An arginine on a strand of the target, an ArsR family regulatory protein from Desulfurobacteriaceae, is held by the starting antibody Fv through both a salt bridge and hydrogen bonds to the light-chain backbone. Every structure and binding outcome here is predicted; nothing has been measured.

Target: MDETCQKFYEKYNEYARLFEILSNPIRIGIIVMLAKGPKRPKEIREKLGVPQSLLSQHASILREMGIIEKVDRFNVKSPCRLKNPRVLEILKAAGIEF

Starting Fv: VH: QVQLQESGPGLVKPSETLSLTCTVSGFSASDSSVHWVRQAPGKGLEWLGVIYSGGYTKYNTPFTSRLTISVDTSKNQFSLKLSSVTAADTAVYYCAREDLGALEHWGQGTLVTVSS VL: EIVLTQSPDFQSVTPKEKVTITCRASQSVDLWLHWYQQKPDQSPKLLIKHATILESGIPSRFSGSGSGTDFTLTINSLEAEDAATYYCQQNDKPPLTFGQGTKLEIK

Numbering runs sequentially along each chain, rather than by an antibody scheme. H: and L: mark the heavy and light chains, while target residues, such as that arginine, R81, take no prefix. Each candidate is built on the baseline, the best design so far.

## Candidate 1

H:S53Y replaces a CDR-H2 serine that hydrogen-bonds to E43, and L:D30L a CDR-L1 aspartate that grazes K83. Predicted affinity after these mutations is sharply reduced, so the baseline stays. No reliable pose emerges. Trading a small hydrogen-bonding group for a bulky ring may hurt, but the two effects cannot be separated.

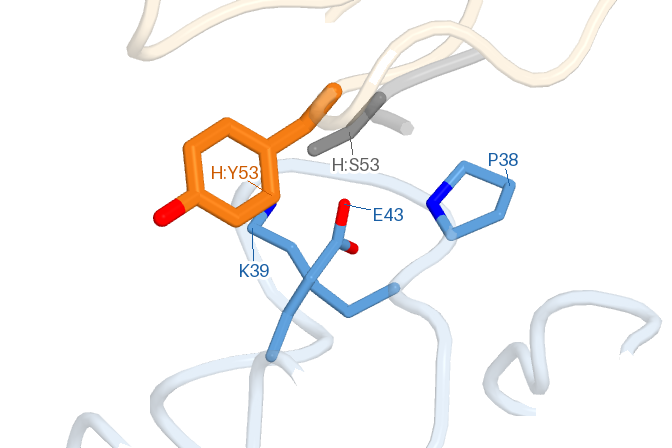
H:S53Y, with the old side chain gray, the new one orange, and target residues P38, K39 and E43 blue. Each close-up shows one of several predicted models, with close polar atoms joined by dashes; the text counts only contacts that most of the models share.

## Candidate 2

H:G54E adds an acid where a CDR-H2 glycine brushes R40 and E43. Under this mutation, computed affinity goes down steeply. The Fv has no dependable placement; repulsion from E43, crowding or a backbone that needs glycine could be responsible.

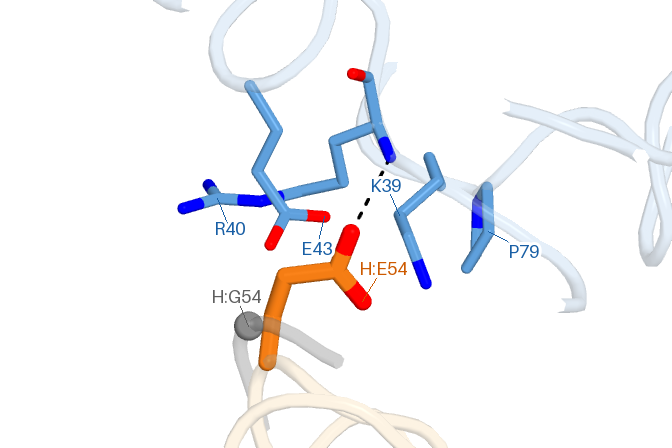
H:G54E with target residues K39, R40, E43 and P79.

## Candidate 3

H:L100V shortens a CDR-H3 leucine lying against A35, L82 and L88, while L:D92G removes the CDR-L3 carboxylate paired with R81. Carrying both, the modelled complex appears about as stable as the baseline, and neither is kept.

Valine still reaches A35 and L88, though not L82. Glycine loses the salt bridge but keeps the backbone hydrogen bond to R81, which needs no side chain. Elsewhere, L:W32 gains contact with N84 and H:K58 loses its salt bridge to D72. Those two salt bridges may contribute little overall.

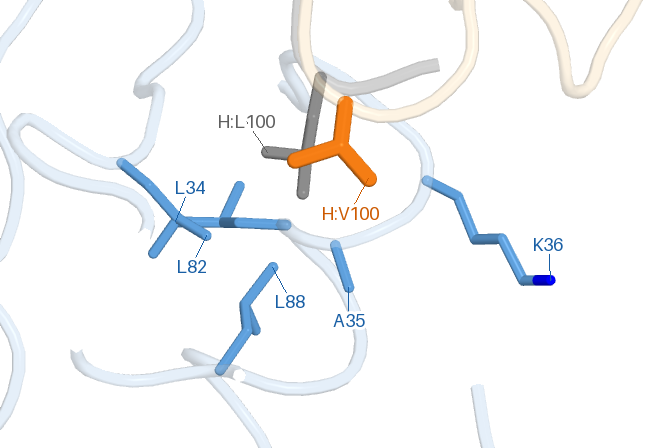
H:L100V with target residues A35, L82 and L88.

## Candidate 4

H:Y56T replaces a CDR-H2 tyrosine that hydrogen-bonds to D72 and rests on N75, S78 and P79. With it come L:D30Q, near K83, and L:N91D, where the backbone bonds to R81. According to the prediction, these make the binder far worse at holding the target. The pose is unresolved. Threonine probably cannot cover the ring's footprint, although any of the three could contribute.

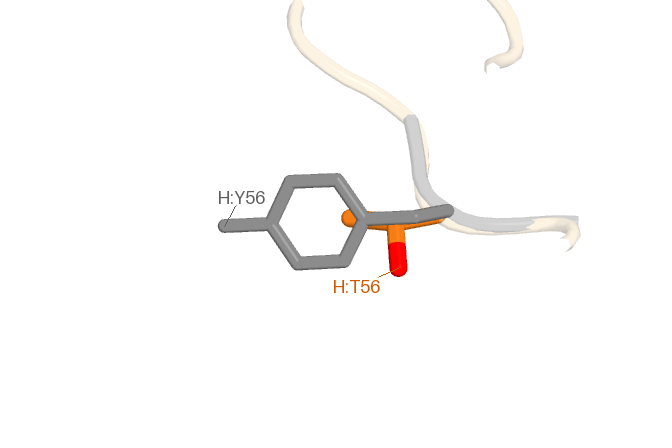
H:Y56T, with the old binder laid onto the new pose and no target residue close enough to draw.

## Candidate 5

H:Y52K removes a CDR-H2 ring seated on P38, V71 and P79, and H:Y56L removes its neighbour that reaches D72. The pair greatly weakens predicted binding. No trustworthy contacts can be read, but lysine seems a poor match for proline and valine, and leucine has no hydroxyl to offer D72.

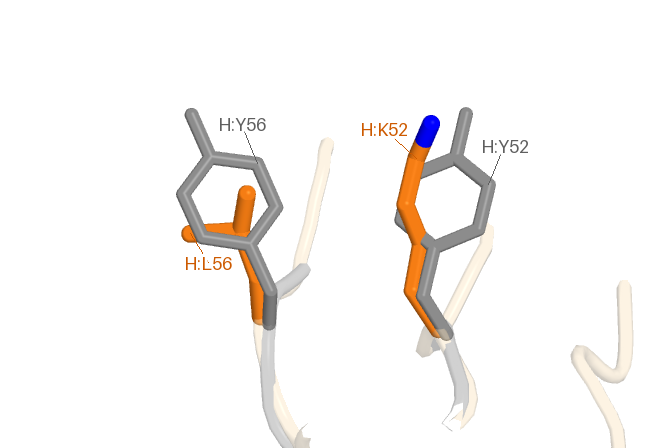
H:Y56L and H:Y52K, with the old binder overlaid on the new pose and no target residue within drawing range.

## Candidate 6

H:Y52R changes the tyrosine on that same nonpolar patch, H:G54T the glycine near R40 and E43, and L:I53Q a CDR-L2 isoleucine touching E89. Expected affinity afterwards is much reduced. The docking is uncertain; added charge on the patch and added bulk at the glycine are both plausible causes.

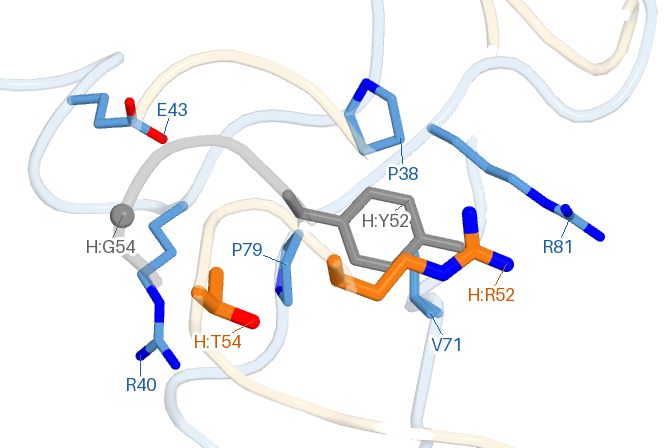
H:Y52R and H:G54T with target residues P38, R40, E43, V71, P79 and R81.

## Candidate 7

H:S30R lengthens a CDR-H1 serine that just reaches E43, and H:Y56W enlarges the ring over N75, S78 and P79. Under these mutations, predicted affinity falls a long way, and no convincing pose remains. An aromatic ring alone may not substitute for tyrosine's shape and hydroxyl, though the arginine could equally be at fault.

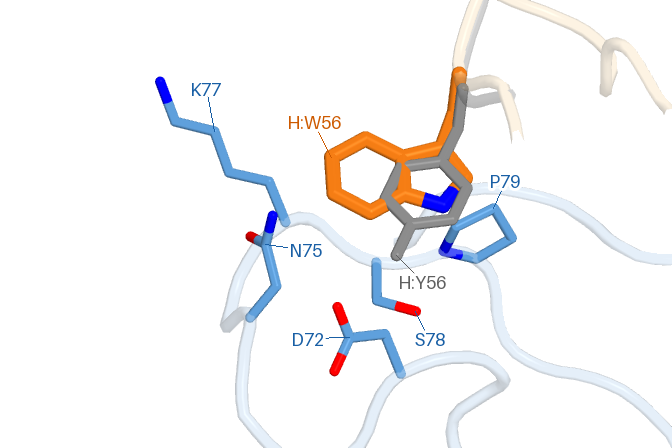
H:Y56W with target residues D72, N75, K77, S78 and P79.

## Candidate 8

H:D31Y alters a CDR-H1 residue whose backbone bonds to K39, while H:Y56A strips away the ring that reaches D72 and P79. With both, the computed complex appears far less stable than the baseline. Its geometry is unreliable, but alanine presumably leaves the tyrosine's patch uncovered, and losing an acid near target lysines may add to the cost.

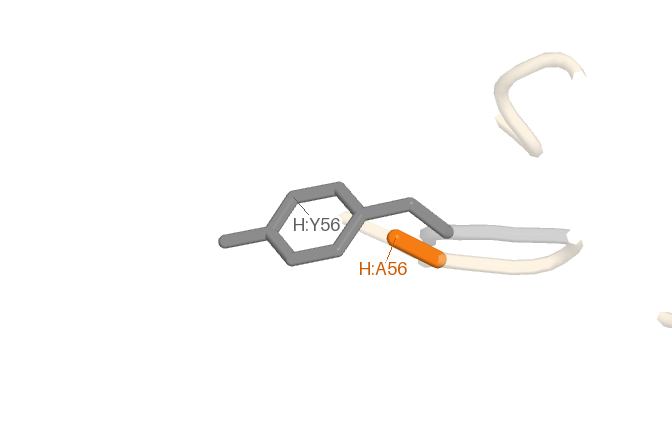
H:Y56A, with the old binder superposed on the new pose and no target residue near enough to show.

## Candidate 9

H:G101T gives a side chain to a CDR-H3 glycine with no consistent target contact. The prediction has it making the binder better at holding the target, and this becomes the baseline.

Threonine settles against L82. Next door, H:L100 exchanges its packing against A35 and L88 for contact with F98 and a backbone-to-backbone hydrogen bond with A35. The gain likely comes from covering nonpolar surface and reseating the loop.

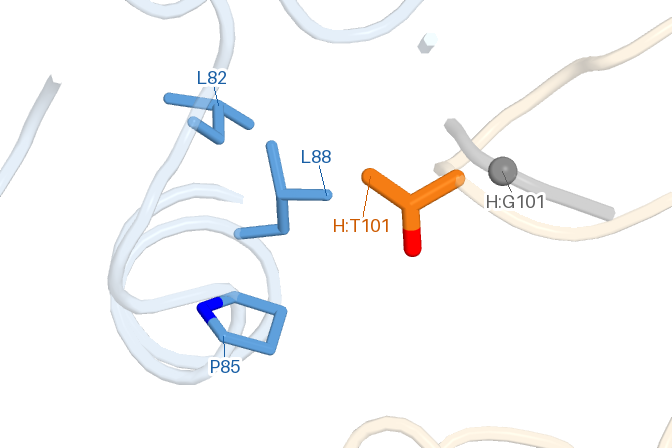
H:G101T with target residues L82, P85 and L88.

## Candidate 10

L:I53T replaces the isoleucine that now only skims E89, and L:P94L a CDR-L3 proline with no lasting contact. Together they strengthen predicted binding, and both are carried forward.

The threonine sits against E89 and the leucine lightly touches V71. H:T101 gains a main-chain hydrogen bond with A35, while L:D92 loses its salt bridge to R81. A small polar residue may suit the glutamate better, but neither mutation can claim the credit alone.

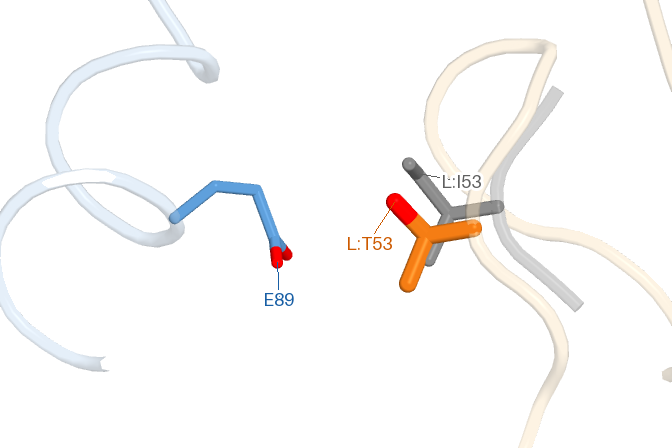
L:I53T with target residue E89.

## Candidate 11

H:D99W replaces a CDR-H3 aspartate that grazes A35 and K36. L:D30S removes an acid now paired with R86, and L:L96W enlarges a CDR-L3 residue without steady target contact. Carrying all three, the modelled complex appears more stable than the baseline and replaces it.

H:W99 lies against K36 and F98, and H:S53 gains a hydrogen bond to the P38 backbone. Neither new light-chain residue holds a target contact. H:Y56 and H:K58 lose packing against D72, and H:T101 loses its bond to A35. An indole against a lysine's aliphatic stem and a phenyl ring is an attractive explanation, though indirect light-chain effects remain possible.

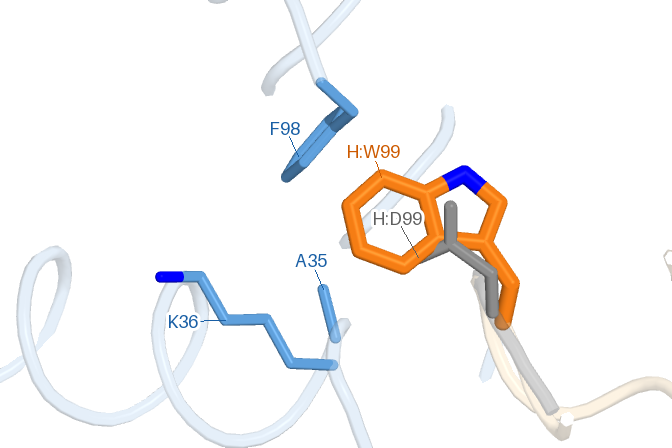
H:D99W with target residues A35, K36 and F98.

## Candidate 12

H:G54D changes the glycine beside R40 and E43, and L:D92R reverses the charge of an aspartate that is again salt-bridged to R81. By the prediction, the binder becomes much worse at holding the target.

H:D54 pairs with R40 but sits close to E43. L:R92 keeps its backbone bond and pairs with E69, but approaches R81 and K83. Each new salt bridge thus brings a like-charge clash. That repulsion, plus lost hydrogen bonds from H:S53 to P38 and H:Y56 to D72, probably outweighs the gains, which include L:W32 meeting R81 and L:T52 bonding to R86.

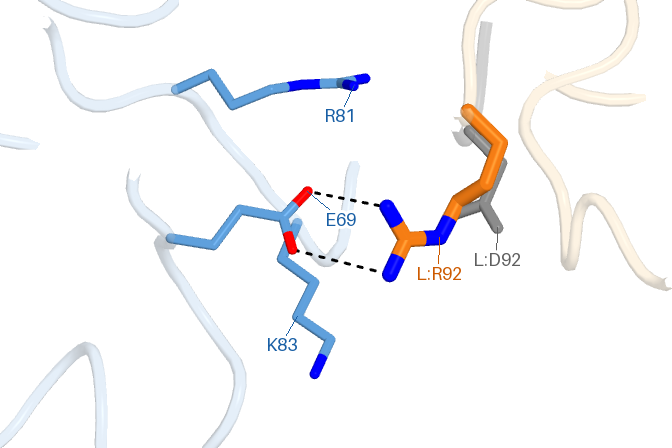
L:D92R with target residues E69, R81 and K83.

## Candidate 13

H:D31R reverses a charge now paired with K36, H:G54S modifies the glycine near R40, and H:Y56I removes the tyrosine now bonded to both D72 and N75. The combination severely weakens computed binding. Without a credible pose, repulsion from K36 and a disturbed CDR-H2 are only suggestions.

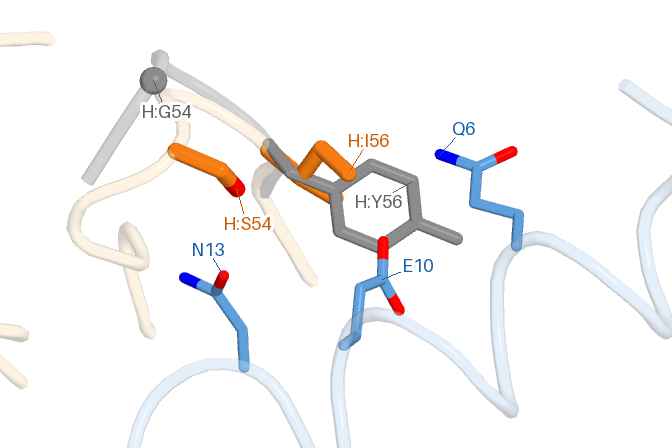
H:Y56I and H:G54S, with the old binder laid onto the new pose, beside target residues Q6, E10 and N13.

## Candidate 14

H:Y52F takes the hydroxyl off the ring on P38, V71 and P79, and H:Y56S removes the ring over N75, S78 and P79. H:L100V shortens the leucine touching L88 and F98. Predicted affinity after these changes is greatly reduced, and the pose is indeterminate. Since valine appears tolerated in candidate 3 and phenylalanine keeps the ring, H:Y56S is the leading suspect, though unproven.

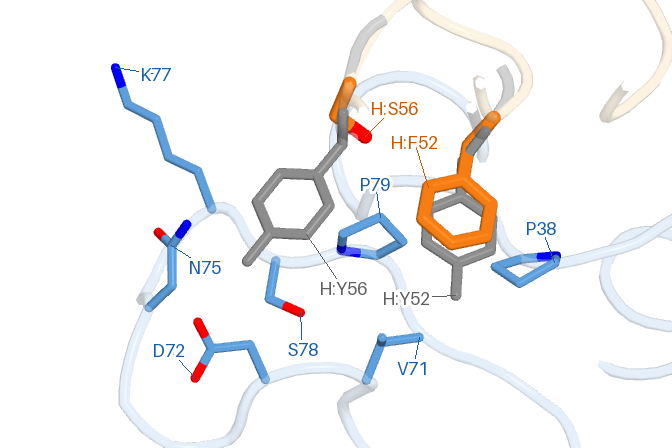
H:Y56S and H:Y52F with target residues P38, V71, D72, N75, S78 and P79.

## Candidate 15

H:G54R puts a long cation at the glycine bordering R40 and E43, while H:W99Q removes the indole from K36 and F98. Under this pair, expected affinity drops heavily. No firm pose is found; lost aromatic packing and intolerance of a side chain at H:G54 could both matter.

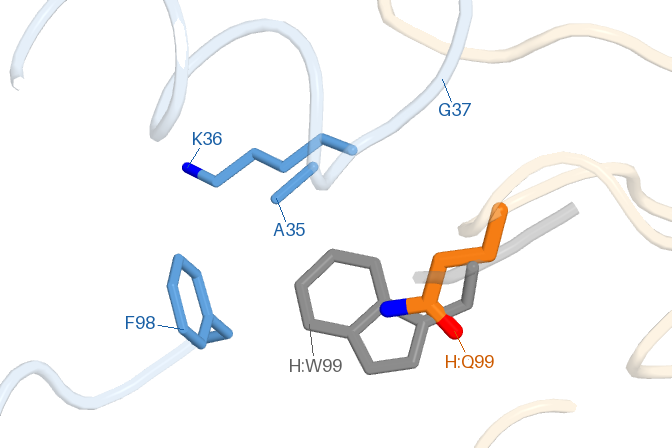
H:W99Q with target residues A35, K36, G37 and F98.

## The resulting design

Candidate 11 is the best overall: VH: QVQLQESGPGLVKPSETLSLTCTVSGFSASDSSVHWVRQAPGKGLEWLGVIYSGGYTKYNTPFTSRLTISVDTSKNQFSLKLSSVTAADTAVYYCAREWLTALEHWGQGTLVTVSS VL: EIVLTQSPDFQSVTPKEKVTITCRASQSVSLWLHWYQQKPDQSPKLLIKHATTLESGIPSRFSGSGSGTDFTLTINSLEAEDAATYYCQQNDKLPWTFGQGTKLEIK

It carries H:D99W, H:G101T, L:D30S, L:I53T, L:P94L and L:L96W. It is predicted to bind far better than the starting Fv, with moderate confidence in the interface.

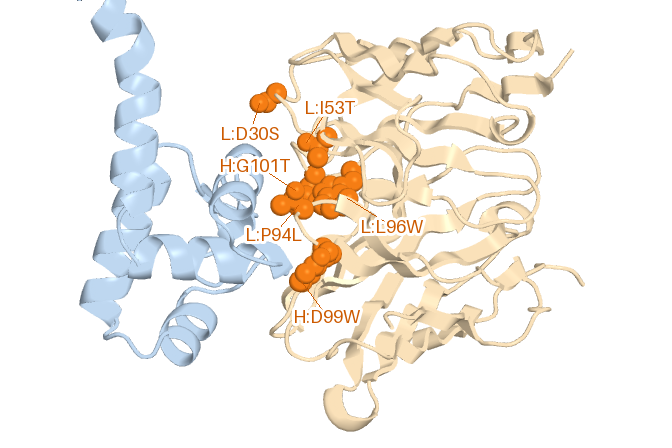
The final complex, with the target pale blue, the binder pale orange and side chains that differ from the start as orange spheres.

## What this target wants

The predictions favor an intact CDR-H2: H:Y52 on P38, V71 and P79, a small hydrogen-bonding H:S53 at E43, glycine at H:54, and H:Y56 reaching D72 and N75. Every candidate altering this loop fares far worse, although only H:G54E is tested alone.

In CDR-H3 they favor nonpolar coverage, with a large aromatic at H:99 against K36 and F98, an aliphatic residue at H:100, and threonine at H:101 on L82, the only gain traced to a single mutation. Around these, H:D31 pairs with K36, L:W32 and L:H50 cover P85, and the backbones of L:N91 and L:D92 hold R81.

They argue against replacing the CDR-H2 tyrosines, adding a side chain at H:54, or introducing a salt bridge where a like charge lies beside its partner.